# Editing a minibinder against a DUF4174 protein

The target is a DUF4174 domain-containing protein from Alphaproteobacteria.

Target sequence: MRNLLKLSVLLTGSSLIMANTNSLLSLDKIINNFGWEKRIILLIADHEDTNLIDGVEAFFAESECQNKNRNLVLHKIVGDEITKYAMPKRYEGKRGVWLIGYDGDDKAYSRDLSLLNQLYDLIDAMPVRQNEMLRQASSCD

Starting binder sequence: QSLFKILIEVLKELLKAFSSKRKKKYKKMIHFAIKLLKKASSDSSSKEEQKKAYKKAKKEFKKKVKNSSSSDKSDLILFFLYLI

Computed backbone of the complex, before any changes:
């Protein structure tokens, strides 16, 4: 009880700091942190868009080797999480799936799952990706 | 090796693979991109410095493209955007 109350007071203070408008997550900073090592699939969706969310999650669960081979990571922003971000103008009010390249720039976007159907063709057409494939040992399948 | 070395190699290989018409169309801009990438590589050592130097090189390339003829602008911007 006493330790939980002290923790609650400290966490309440921390929660107030987290609720501070200056404590919003920077999506641009998160994208930059992955830069030059990872390509990003960014999902921004409402809670109700379960087909989109489930489809993206299944894609990463079912294609783990192919995605790792291309240095793909998934970043999801779903439902109430959207309000926790300082959204760049390019994403403001938008929902769907983006491919973000090594340089942090958007390479593709779809509101639905159709980007995922074209994803490997898009990535594999990039000259840097073609050079990567020449240098990689085959490890999928 | 650094991503700059790979990008420069890719650009040189593209020039070698181009037909005479395509070489004539893109040669000047690809050589400019290579020059910018070589400078960025020499001016940076850490991963954070390399990311900043690449962003600067990309911005300078986009400026050069905007000052060129309008028929070439979208092709060259898309080309540089899709390198990585």
């Amino acid at each position: 009880m006493r330790n939980l109350l002290k923790l609650s007071v400290l966490l309440t203070g921390s929660s107030l700091i987290m609720a501070n408008t200056n404590s919003l997550l920077s999506l641009d900073k998160i994208i930059n942190n992955f830069g030059w090592e990872k390509r990003i699939i960014l999902l921004i969706a409402d809670h109700e868009d379960t087909n989109l969310i489930d489809g993206v999650e299944a894609f990463f669960a079912e294609s783990e080797c192919q995605n790792k081979n291309r240095n793909l990571v998934l970043h999801k922003i779903v439902g109430d999480e959207i309000t926790k971000y300082a959204m760049p103008k390019r994403y403001e009010g938008k929902r769907g799936v983006w491919l973000i390249g090594y340089d942090g720039d958007d390479k593709a976007y779809s509101r639905d799952l159709s980007l995922l159907n074209q994803l490997y063709d898009l990535i594999d057409a990039m000259p840097v990706r073609q050079n990567e494939m020449l240098r990689q040992a085959s490890s999928c399948d | 090796q650094s991503l700059f070395k790979i990008l420069i190699e890719v650009l040189k290989e593209l020039l070698k693979a181009f037909s005479s018409k395509r070489k004539k169309k893109y040669k000047k801009m690809i050589h400019f991109a290579i020059k910018l990438l070589k400078k960025a590589s020499s001016d940076s050592s850490s991963k954070e410095e390399q990311k900043k130097a690449y962003k600067k090189a990309k911005k300078e390339f986009k400026k050069k493209v905007k000052n060129s003829s309008s028929s070439d602008k979208s092709d060259l911007i898309l080309f540089f955007l899709y390198l990585i």

All structures and binding effects here are model predictions, so experiments might show something different.

## Step 1: p.Ile6Tyr/p.Ile84Arg

Problem: What does p.Ile6Tyr/p.Ile84Arg do to the starting binder?

Solution: It is expected to reduce affinity greatly, so the starting design remains the parent, the best design so far. In the parent, binder Ile6 rests against target Asn131, while the C-terminal Ile84 nestles among target Tyr102, Asp103 and Val128. The edited binder cannot be placed reliably on the target. Larger, more polar side chains may fit poorly here, but neither edit can be singled out.

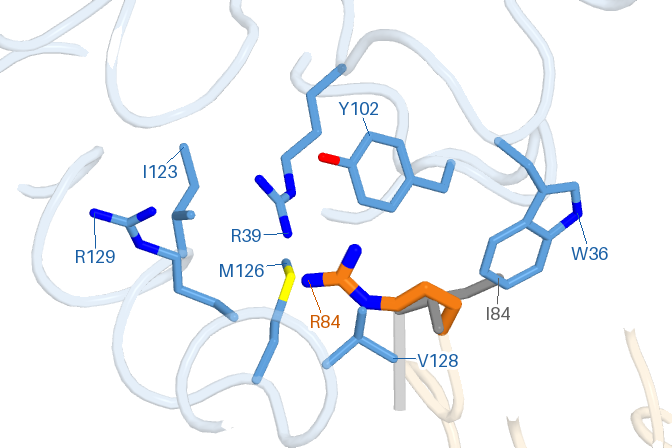
Binder p.Ile84Arg near target Trp36, Tyr102 and Val128, with the old side chain gray, the new one orange and target residues blue. The close-ups each come from a single predicted structure, whose polar contacts are dashed; some don't hold up in repeat predictions, and the text doesn't count them.

## Step 2: p.Phe4Leu/p.Leu81Val

Problem: How does shrinking two hydrophobic side chains with p.Phe4Leu/p.Leu81Val affect binding?

Solution: Affinity is expected to stay about the same, and the parent is kept. Binder Leu4 meets target Trp36 as phenylalanine does. Binder position 81 hydrogen-bonds to target Lys107 through its backbone, which valine can also supply. Nearby, target Tyr102 gains a contact with binder Leu3 but loses its backbone hydrogen bond with binder Ile84.

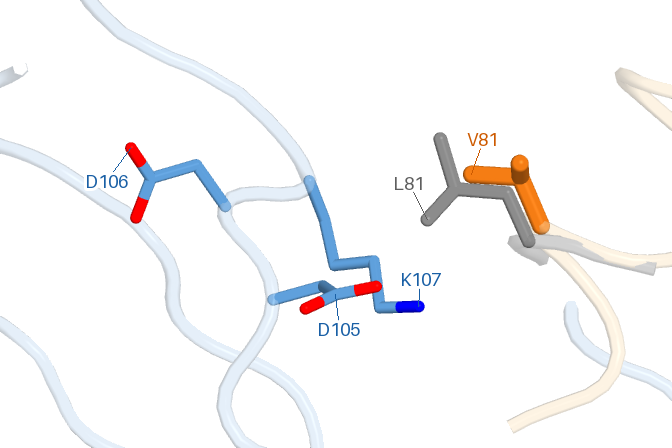
Binder p.Leu81Val with target Asp105, Asp106 and Lys107.

## Step 3: p.Ala40Val

Problem: What follows from p.Ala40Val in the binder's second helix?

Solution: The edit is expected to hurt badly and is dropped. Binder Ala40 has no lasting contact with the target, yet with valine the binding arrangement becomes uncertain. Contacts do not explain this; the branched side chain may disturb the binder's own fold.

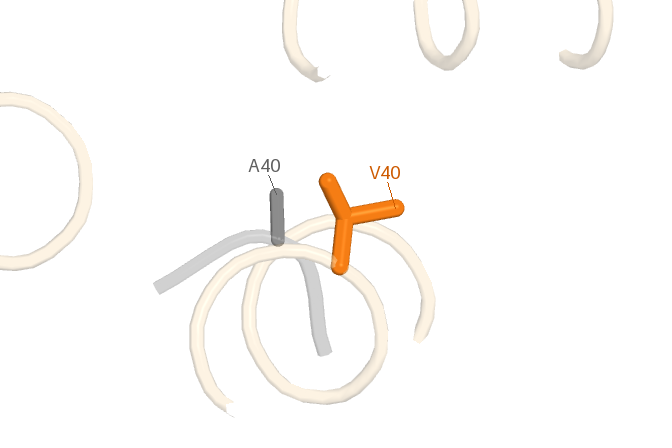
Binder p.Ala40Val, with no target residue close enough to show.

## Step 4: p.Glu48Pro/p.Lys62Trp

Problem: How does the binder fare with p.Glu48Pro/p.Lys62Trp in its third helix?

Solution: Reduced affinity is expected, so the parent stays. In the parent, binder Glu48 and Lys62 only graze target Asn32 and Asp105, respectively. The variant yields no dependable model of the complex. Proline may distort the helix, though its effect cannot be separated from tryptophan's.

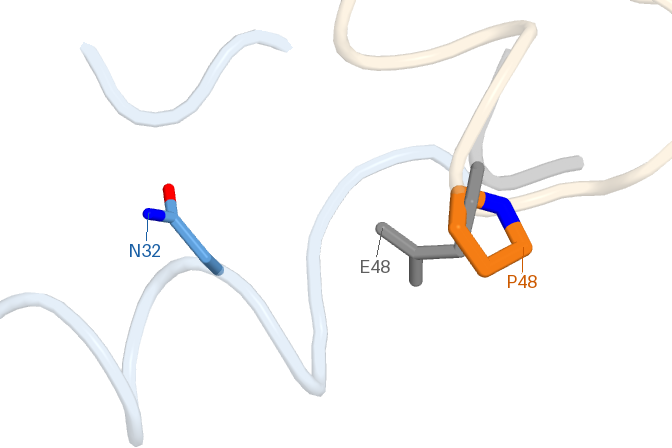
Binder p.Glu48Pro beside target Asn32.

## Step 5: p.Ile84Val

Problem: What happens when p.Ile84Val removes one carbon from the binder's last residue?

Solution: This is expected to enhance affinity greatly, and the variant becomes the parent. Binder Val84 keeps the backbone hydrogen bond with target Tyr102 and the contacts with target Asp103 and Val128, but now leans on target Trp36 instead of Tyr102. That tryptophan also gains binder Leu7 as a partner while losing binder Phe4 and Lys51. The smaller side chain probably lets the binder settle more snugly around it.

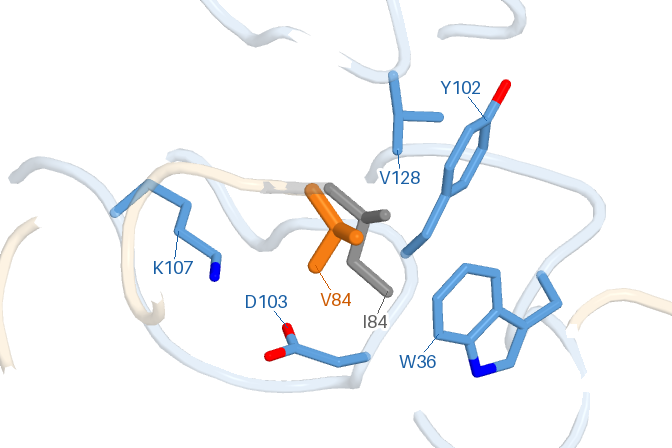
Binder p.Ile84Val among target Trp36, Tyr102, Asp103 and Val128.

## Step 6: p.Glu48Gln/p.Lys55Gln

Problem: What comes of replacing two charges with amides in p.Glu48Gln/p.Lys55Gln?

Solution: The pair is expected to hurt severely and is discarded. In the current parent, binder Glu48 and Lys55 both hydrogen-bond to target Asn32. Neither glutamine does: binder Gln48 has no consistent partner, and Gln55 turns to the backbone of target Asp103. Releasing target Asn32 is a plausible cause.

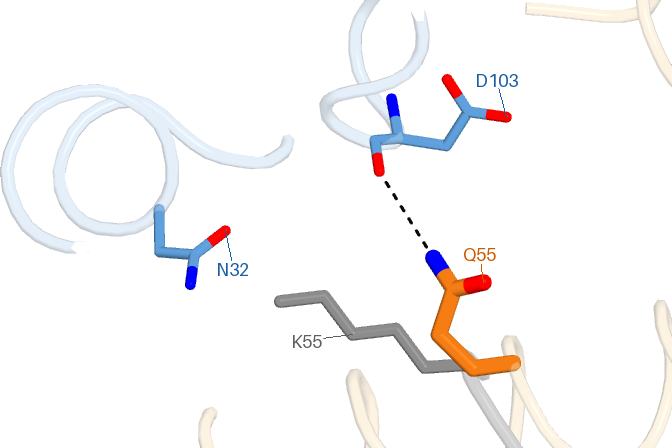
Binder p.Lys55Gln with target Asn32 and Asp103.

## Step 7: p.Phe4Leu

Problem: What does p.Phe4Leu do alone, with binder Val84 in place?

Solution: It is expected to reduce affinity, so binder Phe4 stays. Neither side chain touches the target consistently here. Binder Lys47 and Lys51 gain contacts with target Gly35 and Trp36, respectively, but binder Glu9 loses its salt bridge to target Arg135. The effect seems indirect, and the neutral result in step 2 suggests that it depends on the surrounding sequence.

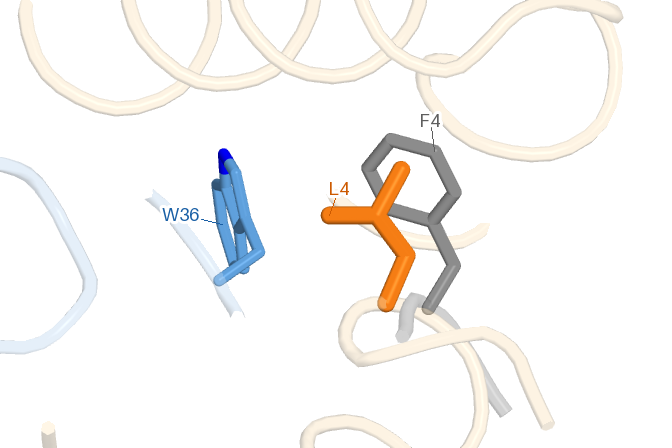
Binder p.Phe4Leu near target Trp36.

## Step 8: p.Leu81Glu

Problem: How does binding respond when p.Leu81Glu adds a negative charge to the binder's fourth helix?

Solution: A large drop in affinity is expected, and leucine is retained. Binder Glu81 keeps the backbone hydrogen bond to target Lys107 and replaces leucine's packing there with a salt bridge. However, it also lies near target Asp105 and Asp103, whose repulsion may outweigh that attraction. Farther away, target Pro127 exchanges binder Leu14 for Phe79.

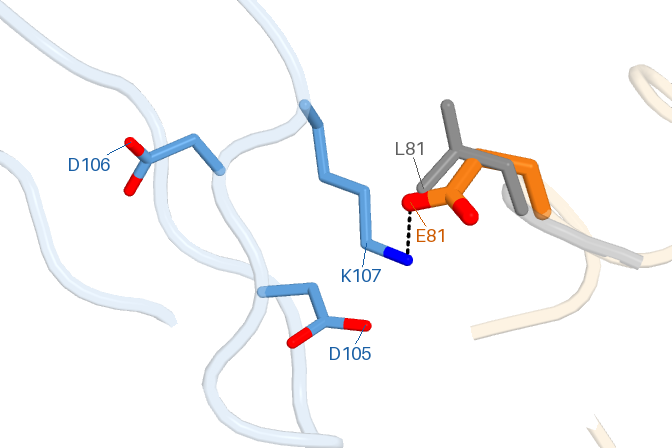
Binder p.Leu81Glu with target Asp105, Asp106 and Lys107.

## Step 9: p.Lys47Thr/p.Lys55Gln

Problem: What is the effect of exchanging two lysines through p.Lys47Thr/p.Lys55Gln?

Solution: These edits are expected to hurt, leaving the parent unchanged. Binder Lys47 forms a salt bridge with target Glu37 that the short, neutral threonine cannot make. Binder Gln55 again leaves target Asn32 for the Asp103 backbone. Either loss could contribute.

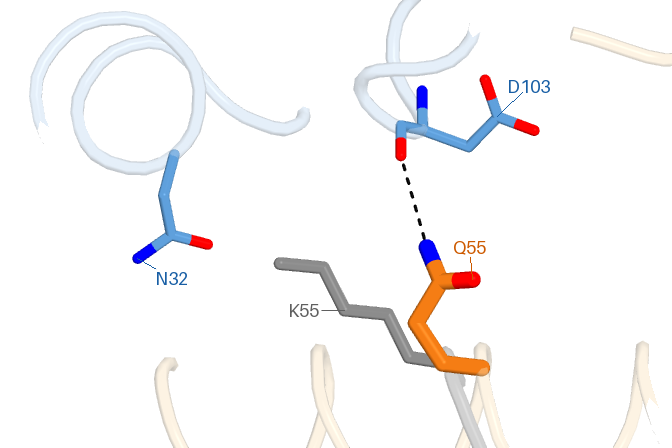
Binder p.Lys55Gln near target Asn32 and Asp103.

## Step 10: p.Val84Tyr

Problem: What if p.Val84Tyr puts an aromatic ring at the binder's C-terminus?

Solution: The ring is expected to reduce affinity sharply, so valine stays. Binder Tyr84 keeps valine's contacts and adds packing against target Tyr102, but binder Glu48 and Lys51 lose their hydrogen bonds to target Asn32. The extra bulk may shift the binder, gaining contact locally at the expense of the third helix.

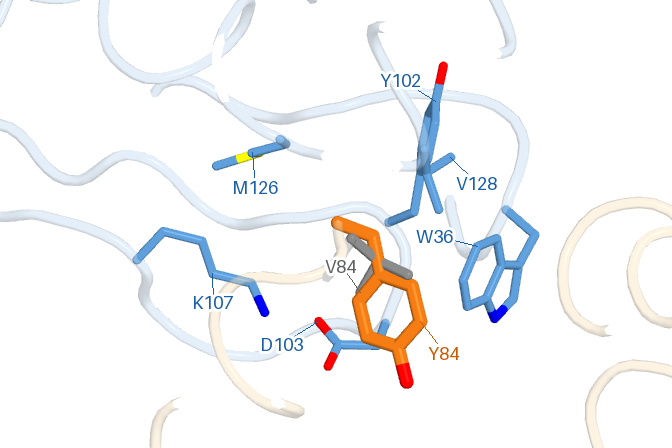
Binder p.Val84Tyr among target Trp36, Tyr102, Asp103 and Val128.

## Step 11: p.Phe18Tyr/p.Lys51Ile

Problem: How does p.Phe18Tyr/p.Lys51Ile compare with the parent?

Solution: It is expected to hurt and is not carried forward. Binder position 18, in a loop, has no regular target partner with either residue. Binder Ile51 still lies against target Gly35 but cannot make lysine's hydrogen bond to the target Asn32 backbone, and binder Glu48 also releases that asparagine. These losses may matter, although packing along the binder's first helix changes too.

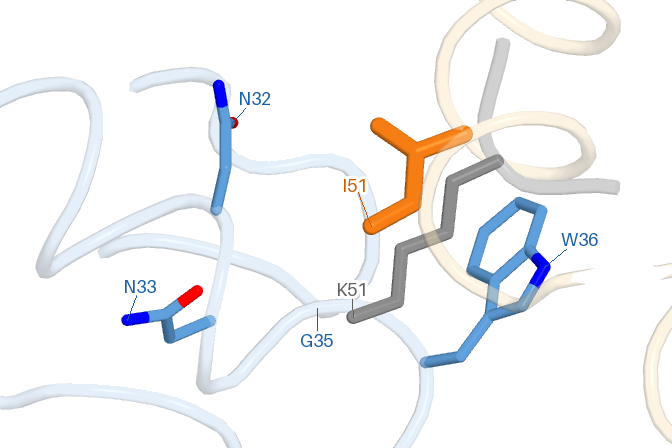
Binder p.Lys51Ile with target Asn32, Asn33, Gly35 and Trp36.

## Step 12: p.Lys51Glu/p.Lys55Thr

Problem: What results when p.Lys51Glu/p.Lys55Thr makes the binder's third helix less positive?

Solution: Affinity is expected to fall steeply, and the parent stands. Binder Glu51 only brushes target Asn32, Gly35 and Trp36, while binder Thr55 finds no stable contact. The hydrogen bonds from binder positions 48, 51 and 55 to target Asn32 all disappear, again suggesting that this polar cluster matters.

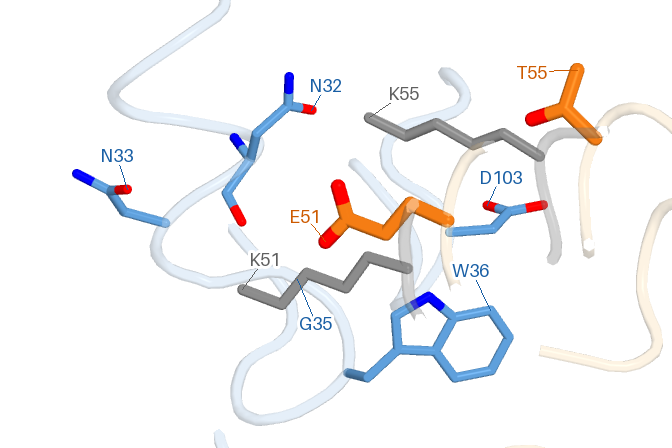
Binder p.Lys51Glu/p.Lys55Thr near target Asn32, Gly35, Trp36 and Asp103.

## Step 13: p.Glu9Gln/p.Arg22Gly

Problem: What does p.Glu9Gln/p.Arg22Gly mean for binding?

Solution: The combination is expected to reduce affinity and is set aside. Binder Glu9 pairs with the positive charge of target Arg135, whereas neutral Gln9 hardly reaches it. Binder position 22 makes no persistent target contact either way, but glycine could loosen the second helix, so the lost salt bridge may be only part of the cause.

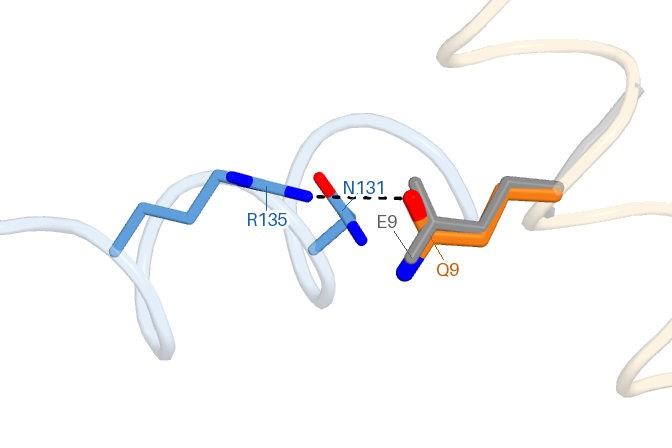
Binder p.Glu9Gln with target Asn131 and Arg135.

## Step 14: p.Ile6Val/p.Lys55Arg

Problem: Where do the conservative edits p.Ile6Val/p.Lys55Arg lead?

Solution: Together they are expected to help, and both enter the parent. Binder Val6 skims target Asn131 as isoleucine does, and binder Arg55 preserves the hydrogen bond to target Asn32. The unchanged contacts do not explain the gain. Arginine might offer better bonding geometry, but neither edit is tested alone.

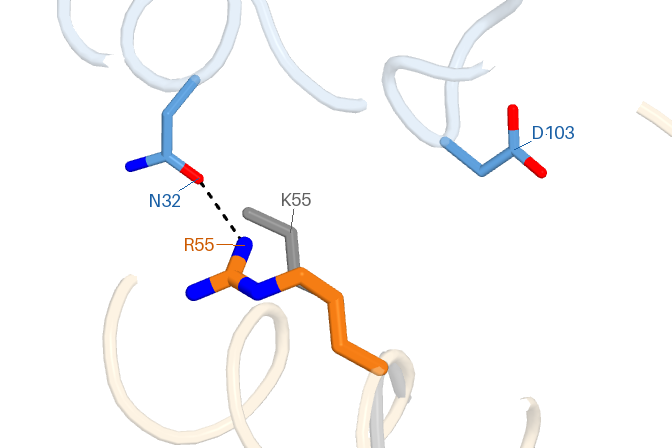
Binder p.Lys55Arg with target Asn32 and Asp103.

## Step 15: p.Phe4Leu/p.Ser19Lys

Problem: How does this parent respond to p.Phe4Leu/p.Ser19Lys?

Solution: The edits are expected to hurt greatly, and neither is kept. Binder positions 4 and 19 lack sustained target contacts before and after, so the interface offers no direct explanation. Step 7 makes leucine a suspect, but the added loop lysine could also contribute.

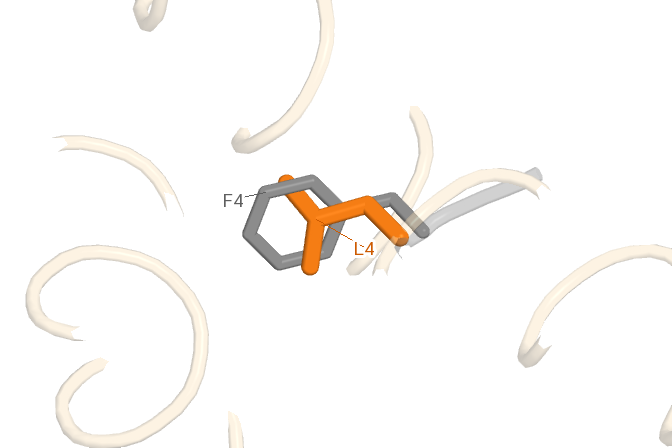
Binder p.Phe4Leu, with no target residue near enough to draw.

## Step 16: p.Tyr54Phe

Problem: What happens when p.Tyr54Phe removes a hydroxyl group from the binder's third helix?

Solution: It is expected to reduce affinity substantially, so tyrosine remains. Either ring sits against target Trp36 and Asp103. However, binder Lys51 moves from the backbone of target Asn32 to its side chain and leaves target Gly35, while binder Val10 loses target Val128. The hydroxyl may help position the binder, though no hydrogen bond from it to the target is evident.

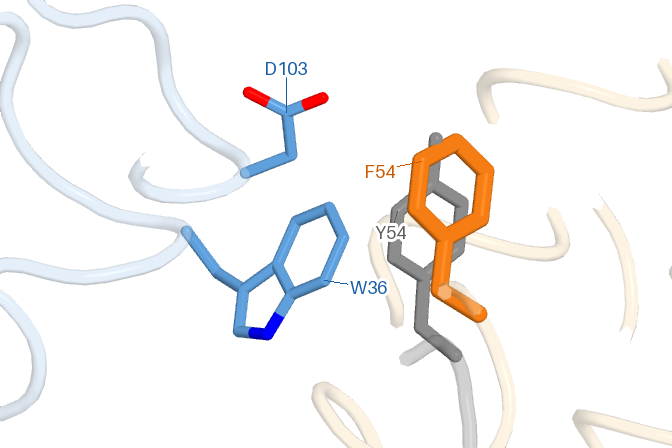
Binder p.Tyr54Phe beside target Trp36 and Asp103.

## The resulting design: p.Ile6Val/p.Lys55Arg/p.Ile84Val

The best design comes from step 14 and is expected to bind far better than the starting one.

Final binder sequence: QSLFKVLIEVLKELLKAFSSKRKKKYKKMIHFAIKLLKKASSDSSSKEEQKKAYRKAKKEFKKKVKNSSSSDKSDLILFFLYLV

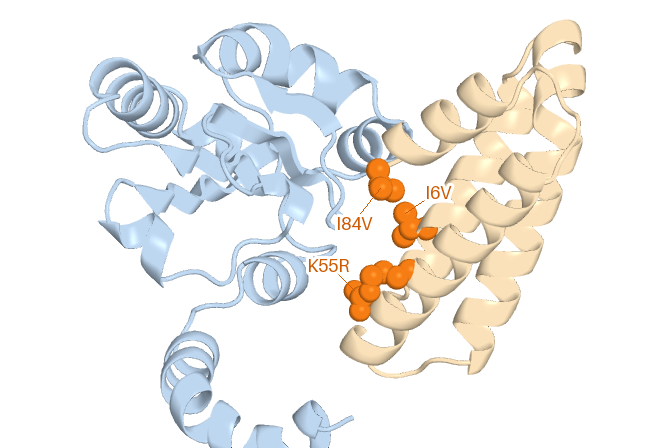
The whole final complex, with the target pale blue, the binder pale orange and side chains that differ from the start as orange spheres.

## What this target wants from a binder

The predictions favor hydrophobic cover for two target patches. Binder Leu3, Leu7, Tyr54 and Val84 surround target Trp36, while binder Val10, Leu14 and Leu83 cover target Pro127, with Val10 and Val84 also reaching target Val128. Compact valine is the best residue tried at binder position 84, and tyrosine is preferred to phenylalanine at 54.

Around these patches, they favor long, charged side chains. Binder Glu48, Lys51 and Arg55 hydrogen-bond to target Asn32. Salt bridges join binder Glu9 to target Arg135, binder Lys47 to target Glu37, and binder Lys58 to target Asp103 and Asp105. The uncharged binder residues Leu81 and Tyr82 hold target Lys107.

The predictions argue against a bulky residue at binder position 84, an acid at 81, and edits that release target Asn32. They also favor keeping binder Phe4 and Ala40, even though neither holds the target directly in the final design.